# Mutating a minibinder against a Sphingomonas PqqD family protein

The target was a PqqD family protein from an unclassified Sphingomonas.

Target sequence: MTLTRAEGWLVASVSDEILMLNIERGEYVGLNETGAVIWELLETPQTIEQLVASLLTRFEVDAVQATAEVNAFIEQAMQKGMVQQR

Starting binder sequence: KKIPLYDIYDIKPTDEEKEEASKLPPKDIKEYKEKIKDFLKQILEEYRKAKKKTGGKKSNKEYMKEVLNENKELYIEQLAYAFGLRKYLKEKR

In silico complex, binder last:
Amino acid sequence: MTLTRAEGWLVASVSDEILMLNIERGEYVGLNETGAVIWELLETPQTIEQLVASLLTRFEVDAVQATAEVNAFIEQAMQKGMVQQR
Amino acid sequence: KKIPLYDIYDIKPTDEEKEEASKLPPKDIKEYKEKIKDFLKQILEEYRKAKKKTGGKKSNKEYMKEVLNENKELYIEQLAYAFGLRKYLKEKR
């Protein structure tokens, strides 16, 4: 199961944060540093396991916390139409 | 070193804001994407300054809502750009 970025968003970043606009809905979505890292990783197709592994290498975080952060972010991102399953 | 908890927040336009945006005339479609991206960057910069200035007493969503309200005319204009782009893309099909 592979996750990809959905189309239809215009994106800007400043420092470690992201602000996005959904063209269809006129909806803004903002991401803090941690959300932005997960979004950056999704520039290429990723599995949940790959996203977790990447967080473990970038941050001082245990696998339980990293898994919780990735799952929660992906659930929200899918609900908002930012990320889709392939 | 601890990881910051992720934050993801959304700001949806009100029906009134959508109505105001719908009254603006179409502009040159060629520049819409770049104008929207410039606005996003500007707003993100203002939002970050507002958080620094007040010491982070509010949620990220609250700070962003305030910055958008302080820039209401541009915000409505950028909604019009987004909807114009949406209409253009649908008409190409």
């Amino acid at each position: 199961m592979t996750l990809t970025r959905a189309e239809g968003w215009l994106v800007a970043s400043v420092s470690d944060e992201i602000l996005m606009l959904n063209i269809e809905r006129g909806e803004y979505v903002g991401l803090n540093e941690t959300g932005a890292v997960i979004w950056e990783l999704l520039e290429t197709p990723q599995t949940i396991e790959q996203l977790v592994a990447s967080l473990l290498t970038r941050f001082e975080v245990d696998a339980v916390q990293a898994t919780a952060e990735v799952n929660a972010f992906i659930e929200q991102a899918m609900q908002k139409g930012m990320v889709q399953q392939r | 070193k601890k990881i910051p908890l992720y934050d993801i927040y959304d700001i949806k336009p009100t029906d009134e804001e959508k109505e105001e945006a719908s009254k603006l005339p179409p502009k040159d479609i060629k520049e819409y994407k770049e104008k929207i991206k410039d606005f996003l960057k500007q707003i993100l910069e203002e939002y970050r300054k507002a958080k620094k200035k007040t010491g982070g007493k509010k949620s990220n969503k609250e700070y962003m809502k305030e910055v958008l309200n302080e820039n209401k005319e541009l915000y409505i204009e950028q909604l019009a750009y987004a909807f114009g782009l949406r209409k253009y893309l649908k008409e190409k099909r």

All structures and mutation effects described here were predicted by computer, and none was measured.

## K1M

In predicted binding, K1M tied with the parent sequence, at this point the starting binder, and was not kept. Like Lys1, the binder's Met1 formed a backbone hydrogen bond with target Glu60. Its nonpolar side chain also rested against target Phe59, to no evident benefit.

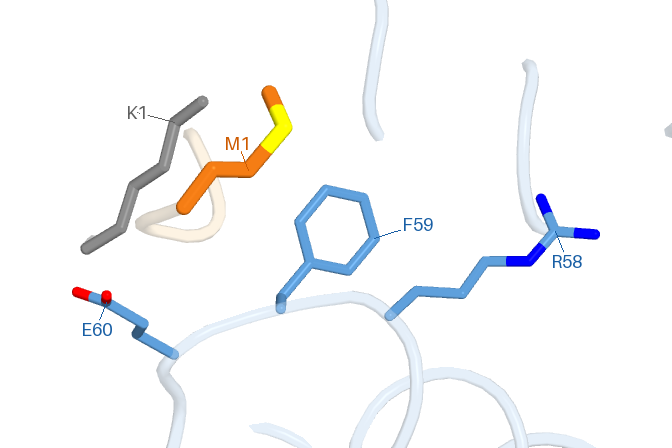
K1M beside target Arg58, Phe59 and Glu60, with the old side chain in gray, the new one in orange and target residues in blue. Here and below, any dashes link polar atoms that lie close in one sampled model; the text counts only contacts that most of the models share.

## I3L

Introduced into the binder, I3L improved the predicted affinity. In the binder's N-terminal loop, Ile3 had nestled against target Thr34, Leu55, Phe59 and Val61. Leu3 kept those partners and also reached target Glu69, while binder Ile8 picked up target Phe73. Leucine branches one carbon farther from the backbone than isoleucine, a shape that may have fitted this largely hydrophobic patch better. This candidate became the parent sequence.

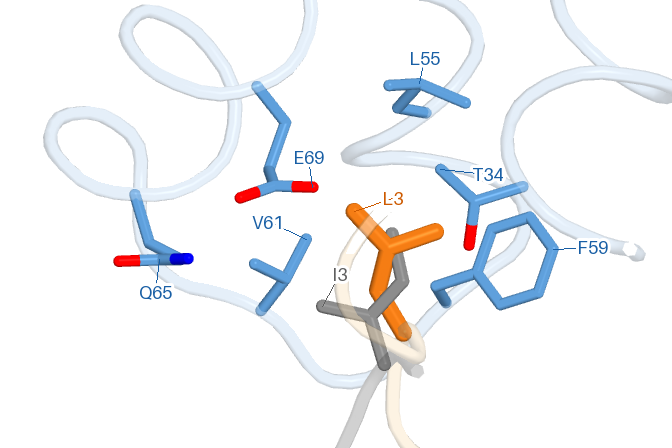
I3L among target Thr34, Leu55, Phe59, Val61 and Glu69.

## D7G and P13R

The D7G/P13R candidate showed greatly reduced binding in the prediction and was discarded. Binder Gly7 kept the backbone-to-backbone bond with target Asn32 but lacked the packing and additional hydrogen bond of Asp7. Binder Pro13 had lain against target Gly26 and Glu27, whereas Arg13 met target Tyr28. Binder Leu3 and Tyr6 also lost some packing, despite new contacts nearby.

Adding glycine and removing proline both free the backbone, so the loops flanking the binder's strand may have loosened. The effects of the two mutations could not be separated.

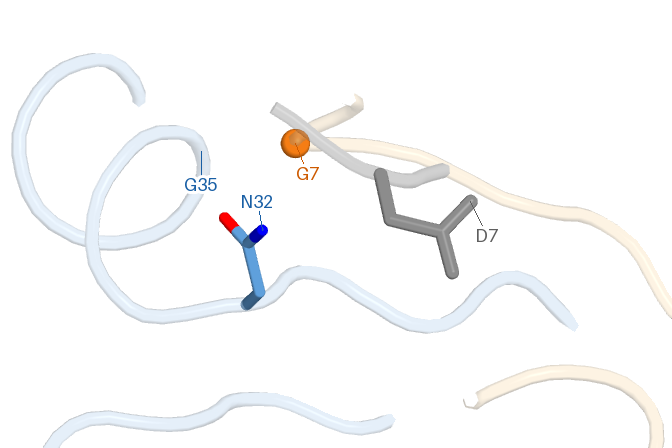
D7G beside target Asn32 and Gly35.

## L5K

In the L5K candidate, predicted recognition of the target was intact but no better, so the parent sequence stood. This binder loop position bonded to target Asn32 through its backbone, which lysine could do as readily as leucine.

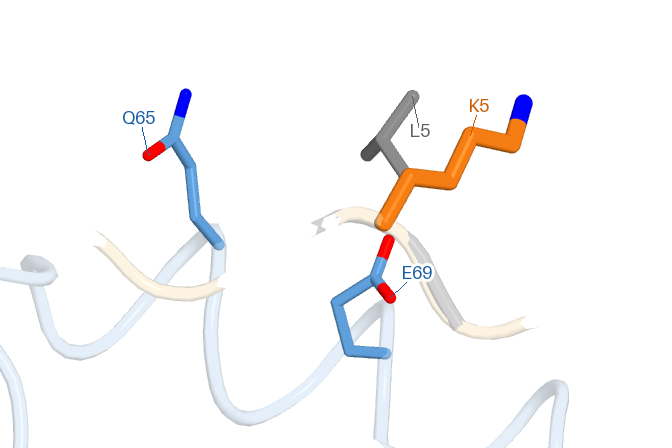
L5K with target Gln65 and Glu69.

## D10V and Q78N

The computed verdict on D10V with Q78N was a probable gain in affinity. Asp10, in the binder's strand, had formed a salt bridge with target Lys80 but also sat near the like charge of target Glu27. Val10 packed against that lysine instead. Relief from repulsion, along with valine's preference for strands, may have outweighed the lost salt bridge.

In the binder's fourth helix, Asn78 only grazed target Leu21 and Tyr28, as Gln78 had. Elsewhere, binder Ile8 let go of target Phe73. Neither mutation was tried alone, so the credit belonged to the pair, and both joined I3L in the parent sequence.

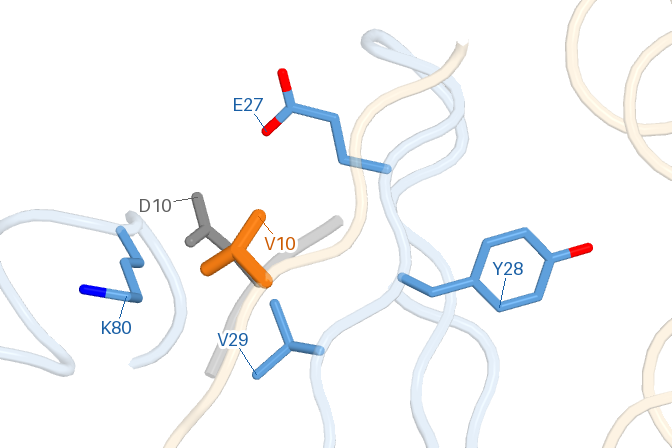
D10V with target Glu27, Tyr28, Val29 and Lys80.

## K1S

The K1S mutant was expected to bind much as the parent sequence did, and was set aside. In this parent, binder Lys1 formed a salt bridge with target Glu33. Ser1 gave that up but retained the backbone bond to target Glu60, suggesting that the terminal charge pair was worth little.

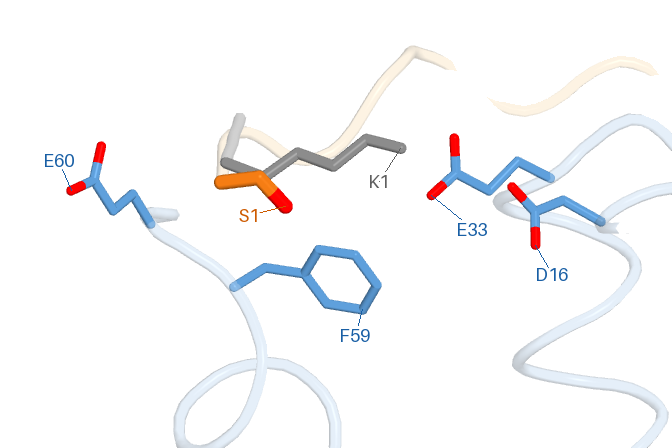
K1S with target Asp16, Glu33, Phe59 and Glu60.

## V10K and P13L

Between V10K/P13L and the parent sequence, predicted binding heavily favored the parent, which was retained. Binder Lys10 traded valine's packing against target Lys80 for a hydrogen bond to the backbone of target Arg25. Binder Leu13 found no lasting partner, and its neighbor Lys12 came away from target Glu27.

A positive charge near target Lys80 may have been unwelcome, and the loss of proline may have unsettled the loop, but this candidate could not distinguish those causes.

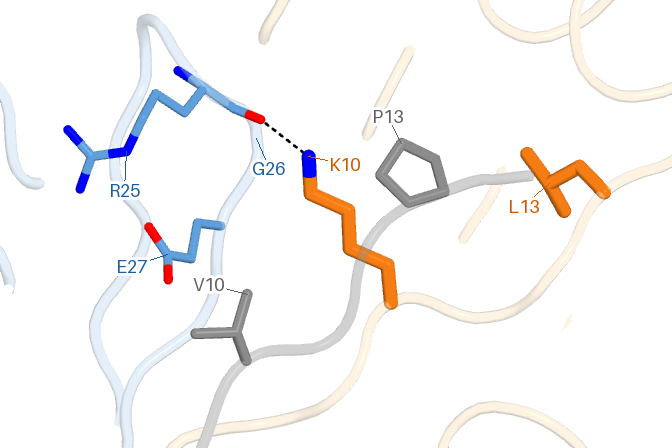
V10K and P13L near target Arg25, Gly26 and Glu27, with the old binder overlaid on the new pose.

## L5K revisited

Introduced into the updated parent sequence, L5K again left predicted affinity unchanged and was not adopted. The backbone hydrogen bond to target Asn32 persisted, reinforcing the idea that this binder position worked mainly through its main chain.

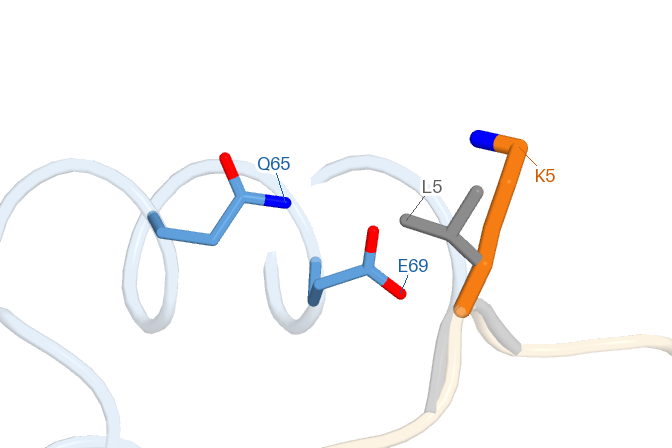
L5K near target Gln65 and Glu69.

## K1N

The K1N candidate showed unchanged binding in the model and was not carried forward. Binder Asn1 lost the salt bridge to target Glu33, but leaned on target Phe59 and added hydrogen bonding to target Glu60. As with methionine and serine, reshuffling contacts at the chain's tip made little difference.

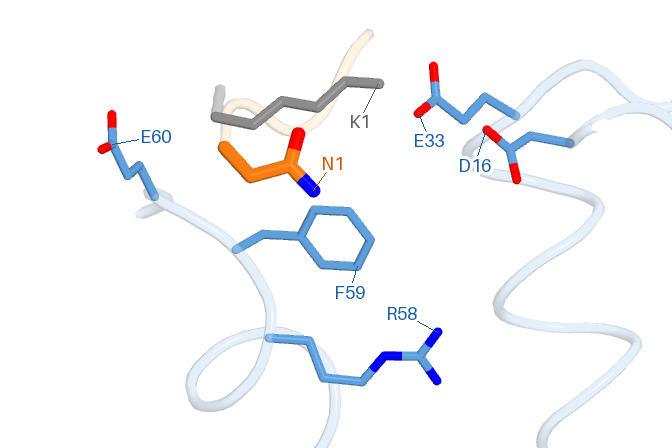
K1N with target Glu33, Arg58, Phe59 and Glu60.

## P13I and K33L

In the P13I/K33L candidate, predicted recognition of the target was poorer, and both mutations were dropped. Binder Ile13 gained a backbone bond with target Gly26 and shifted part of its packing from target Glu27 to Tyr28. In the binder's second helix, Leu33 touched target Leu10 just as Lys33 had.

Although new contacts appeared elsewhere, binder Ile36 parted from target Leu21, and binder Leu79 from target Gly26. The rearrangement may have cost more in helix packing than it returned.

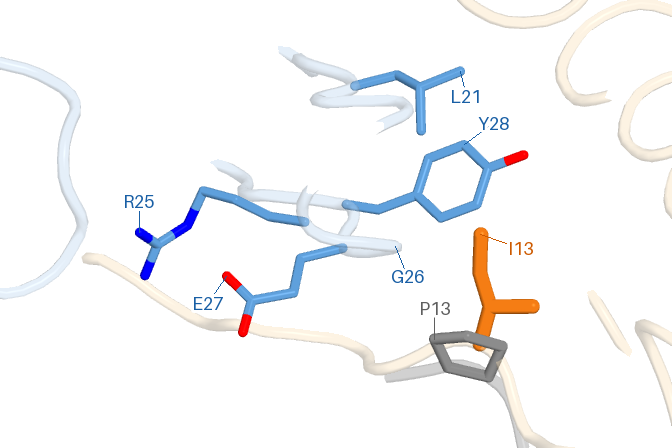
P13I with target Leu21, Arg25, Gly26, Glu27 and Tyr28.

## D7N

For D7N, the prediction suggested no real difference in affinity, and binder Asp7 stayed. Asparagine, similar in shape but neutral, reproduced the hydrogen bonds and packing with target Asn32. The negative charge therefore seemed dispensable here.

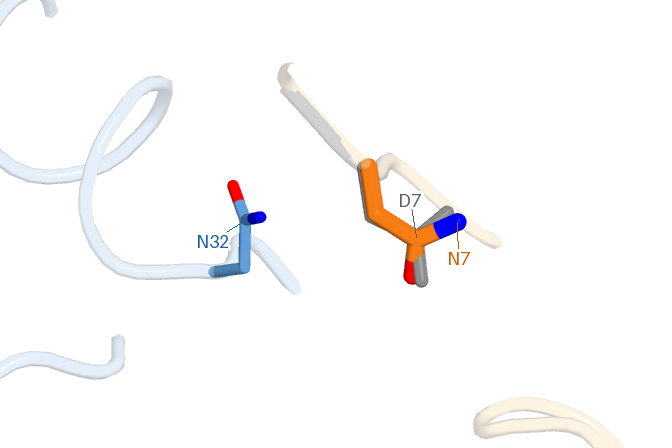
D7N beside target Asn32.

## E45K

The E45K mutant was predicted to bind about as avidly as the parent sequence, which was kept. In the binder's second helix, Glu45 and Lys45 each rested on target Val14. Both offer methylene groups to a nonpolar neighbor, which may explain why the charge reversal was tolerated.

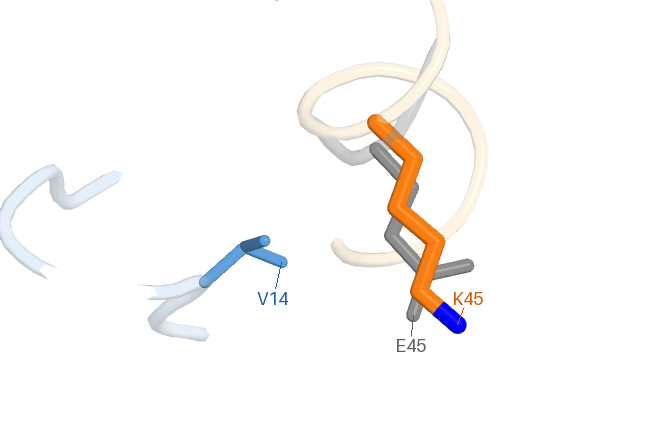
E45K beside target Val14.

## I11Y

When I11Y was compared with the parent sequence, the predicted binding advantage went to the parent, and the mutation was rejected. Binder Tyr11 preserved the strand's backbone bond with target Tyr28. Farther along the strand, however, binder Ile8 lost target Val29, Gln76 and Met82 while gaining Phe73. Replacing a compact, beta-branched residue with a large ring may have changed how the strand was seated.

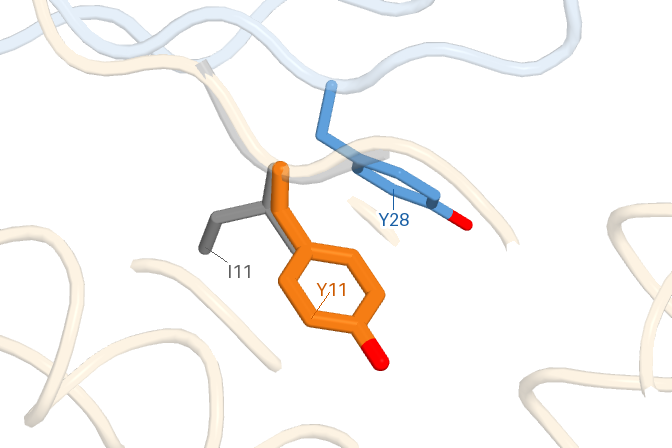
I11Y beside target Tyr28.

## P13Q

Introduced on its own, P13Q compromised the modelled affinity and was not kept. Binder Gln13 merely brushed target Arg25, Gly26 and Glu27, where proline had packed against the latter two. Binder Phe83 also lost its hold on target Gly26.

This candidate isolated position 13, and it agreed with the paired mutations to arginine, leucine and isoleucine. Proline's rigid ring probably held the binder loop in a shape suited to this stretch of the target.

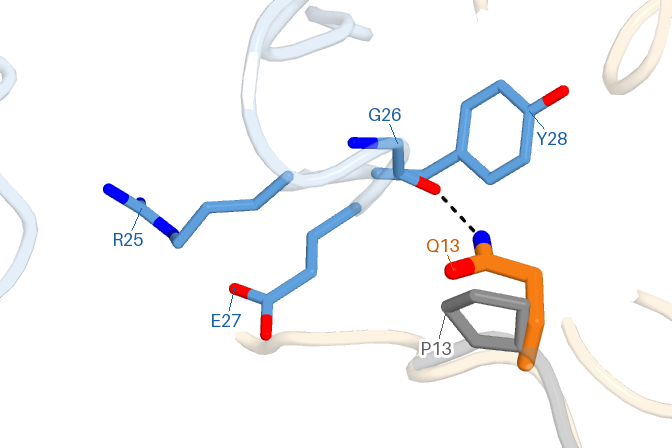
P13Q with target Arg25, Gly26, Glu27 and Tyr28.

## K2R

The K2R candidate showed essentially unchanged predicted binding, leaving the parent sequence in place. Lysine and arginine at this binder loop position both only skimmed target Phe59 and Glu60, so the swap had little to act on.

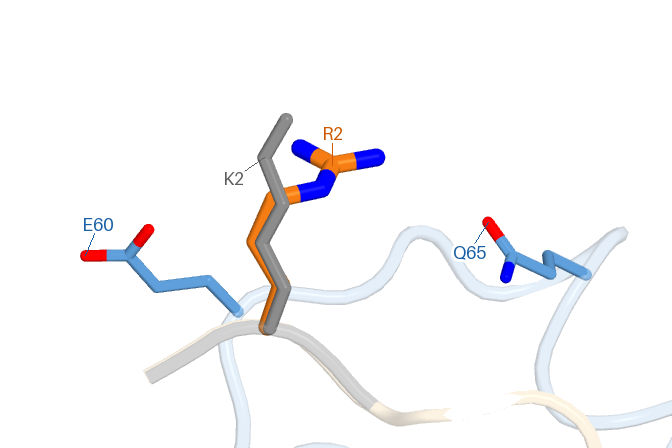
K2R near target Glu60 and Gln65.

## K12R

In the K12R candidate, computed recognition of the target was preserved, and the mutation was passed over. Binder Arg12 kept lysine's packing on target Glu27 and added a salt bridge to it. Such pairs often yield little net benefit, because both charges must shed water to meet.

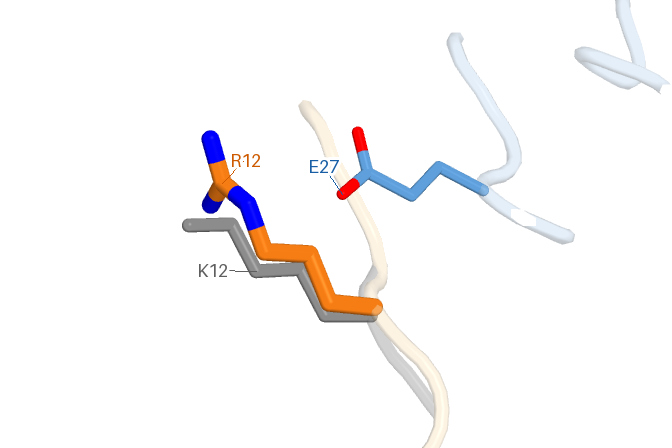
K12R beside target Glu27.

## K33E and D38E

The modelled reading of K33E with D38E was that affinity probably did not change, and neither was retained. Both lay in the binder's second helix. There Glu33 maintained lysine's contact with target Leu10, while position 38 had no consistent target partner as either acid.

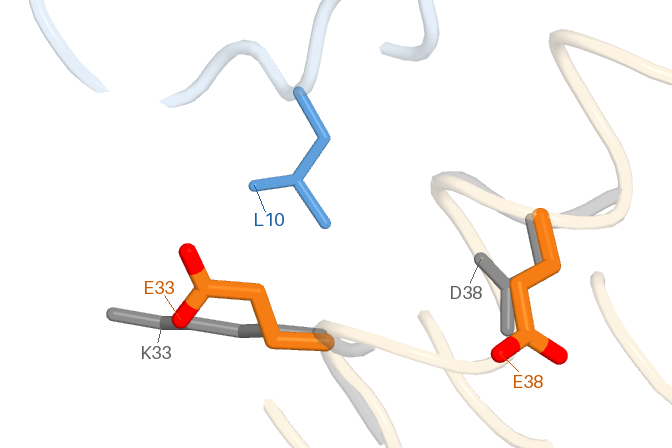
K33E and D38E with target Leu10.

## K33I

The K33I mutant was expected to hold the target about as well as the parent sequence, so binder Lys33 remained. Ile33 also lay against target Leu10, and being fully nonpolar brought no advantage. This tolerance hinted that P13I accounted for the earlier P13I/K33L setback, although K33L was never tested alone.

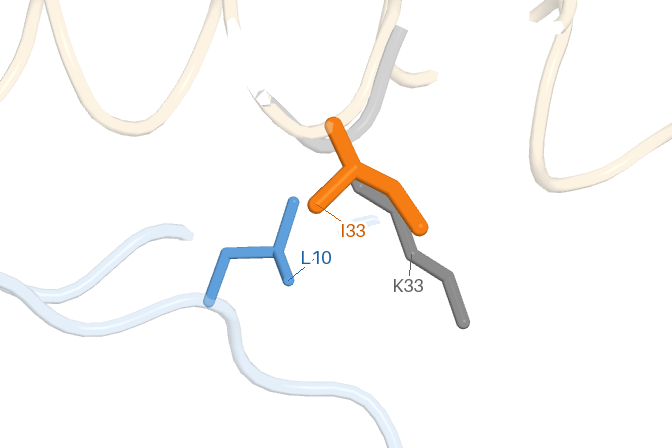
K33I beside target Leu10.

## K33E and E46Q

K33E/E46Q against the parent sequence was a tie in predicted binding, and the parent stood. Binder Glu33 again touched target Leu10, while position 46 of the same helix did not steadily engage the target before or after. Binder Arg48 gained a salt bridge with target Asp16, as it had in several other candidates that brought no improvement.

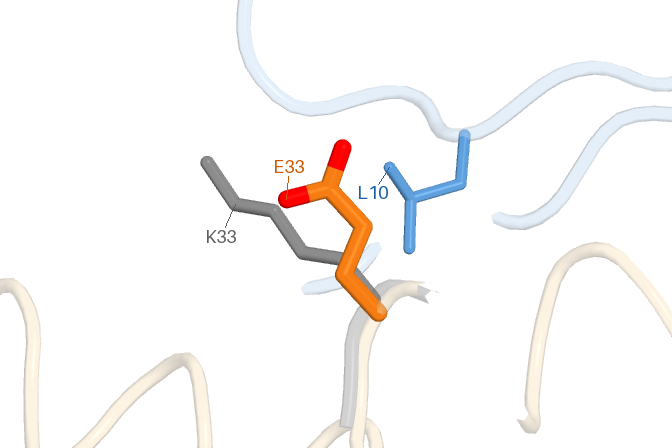
K33E beside target Leu10.

## The final binder and what the target wants

The best design carried I3L, D10V and Q78N. It was predicted to bind far better than the starting binder, and its interface was modelled with confidence.

Final binder sequence: KKLPLYDIYVIKPTDEEKEEASKLPPKDIKEYKEKIKDFLKQILEEYRKAKKKTGGKKSNKEYMKEVLNENKELYIENLAYAFGLRKYLKEKR

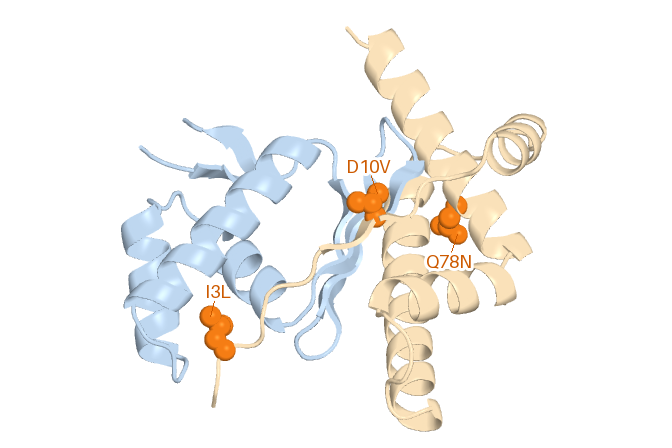
The whole final complex, with the target in pale blue, the binder in pale orange and side chains that differ from the start as orange spheres.

The predictions favored a binder whose N-terminal loop and strand paired, backbone to backbone, with target Asn32, Gly30 and Tyr28. Along that binder segment, they preferred leucine over isoleucine at position 3, for the patch around target Leu55, Phe59 and Val61. Aromatic Tyr6 and aliphatic Ile8 of the binder supplied further packing, though neither was varied. The predictions also favored a compact, neutral valine at binder position 10 (tested together with Asn78), isoleucine at 11 and proline at 13.

The binder's helices carried most of the remaining interface. Its nonpolar Leu40 and Leu44 covered the strands around target Leu19, its positive Arg48 and Lys51 paired with target Glu17, and its Lys90 paired with target Glu24. These positions were never mutated, so their importance rested on modelled contacts alone.

Binder positions 1, 2, 5, 12, 33, 38, 45 and 46 accepted substitutions without gain, as did position 7 when given asparagine. The predictions argued against replacing binder Pro13, especially alongside glycine at 7 or lysine at 10, and against a bulky tyrosine at 11. Overall, they appeared to reward a well-seated strand and close nonpolar fit more than additional salt bridges.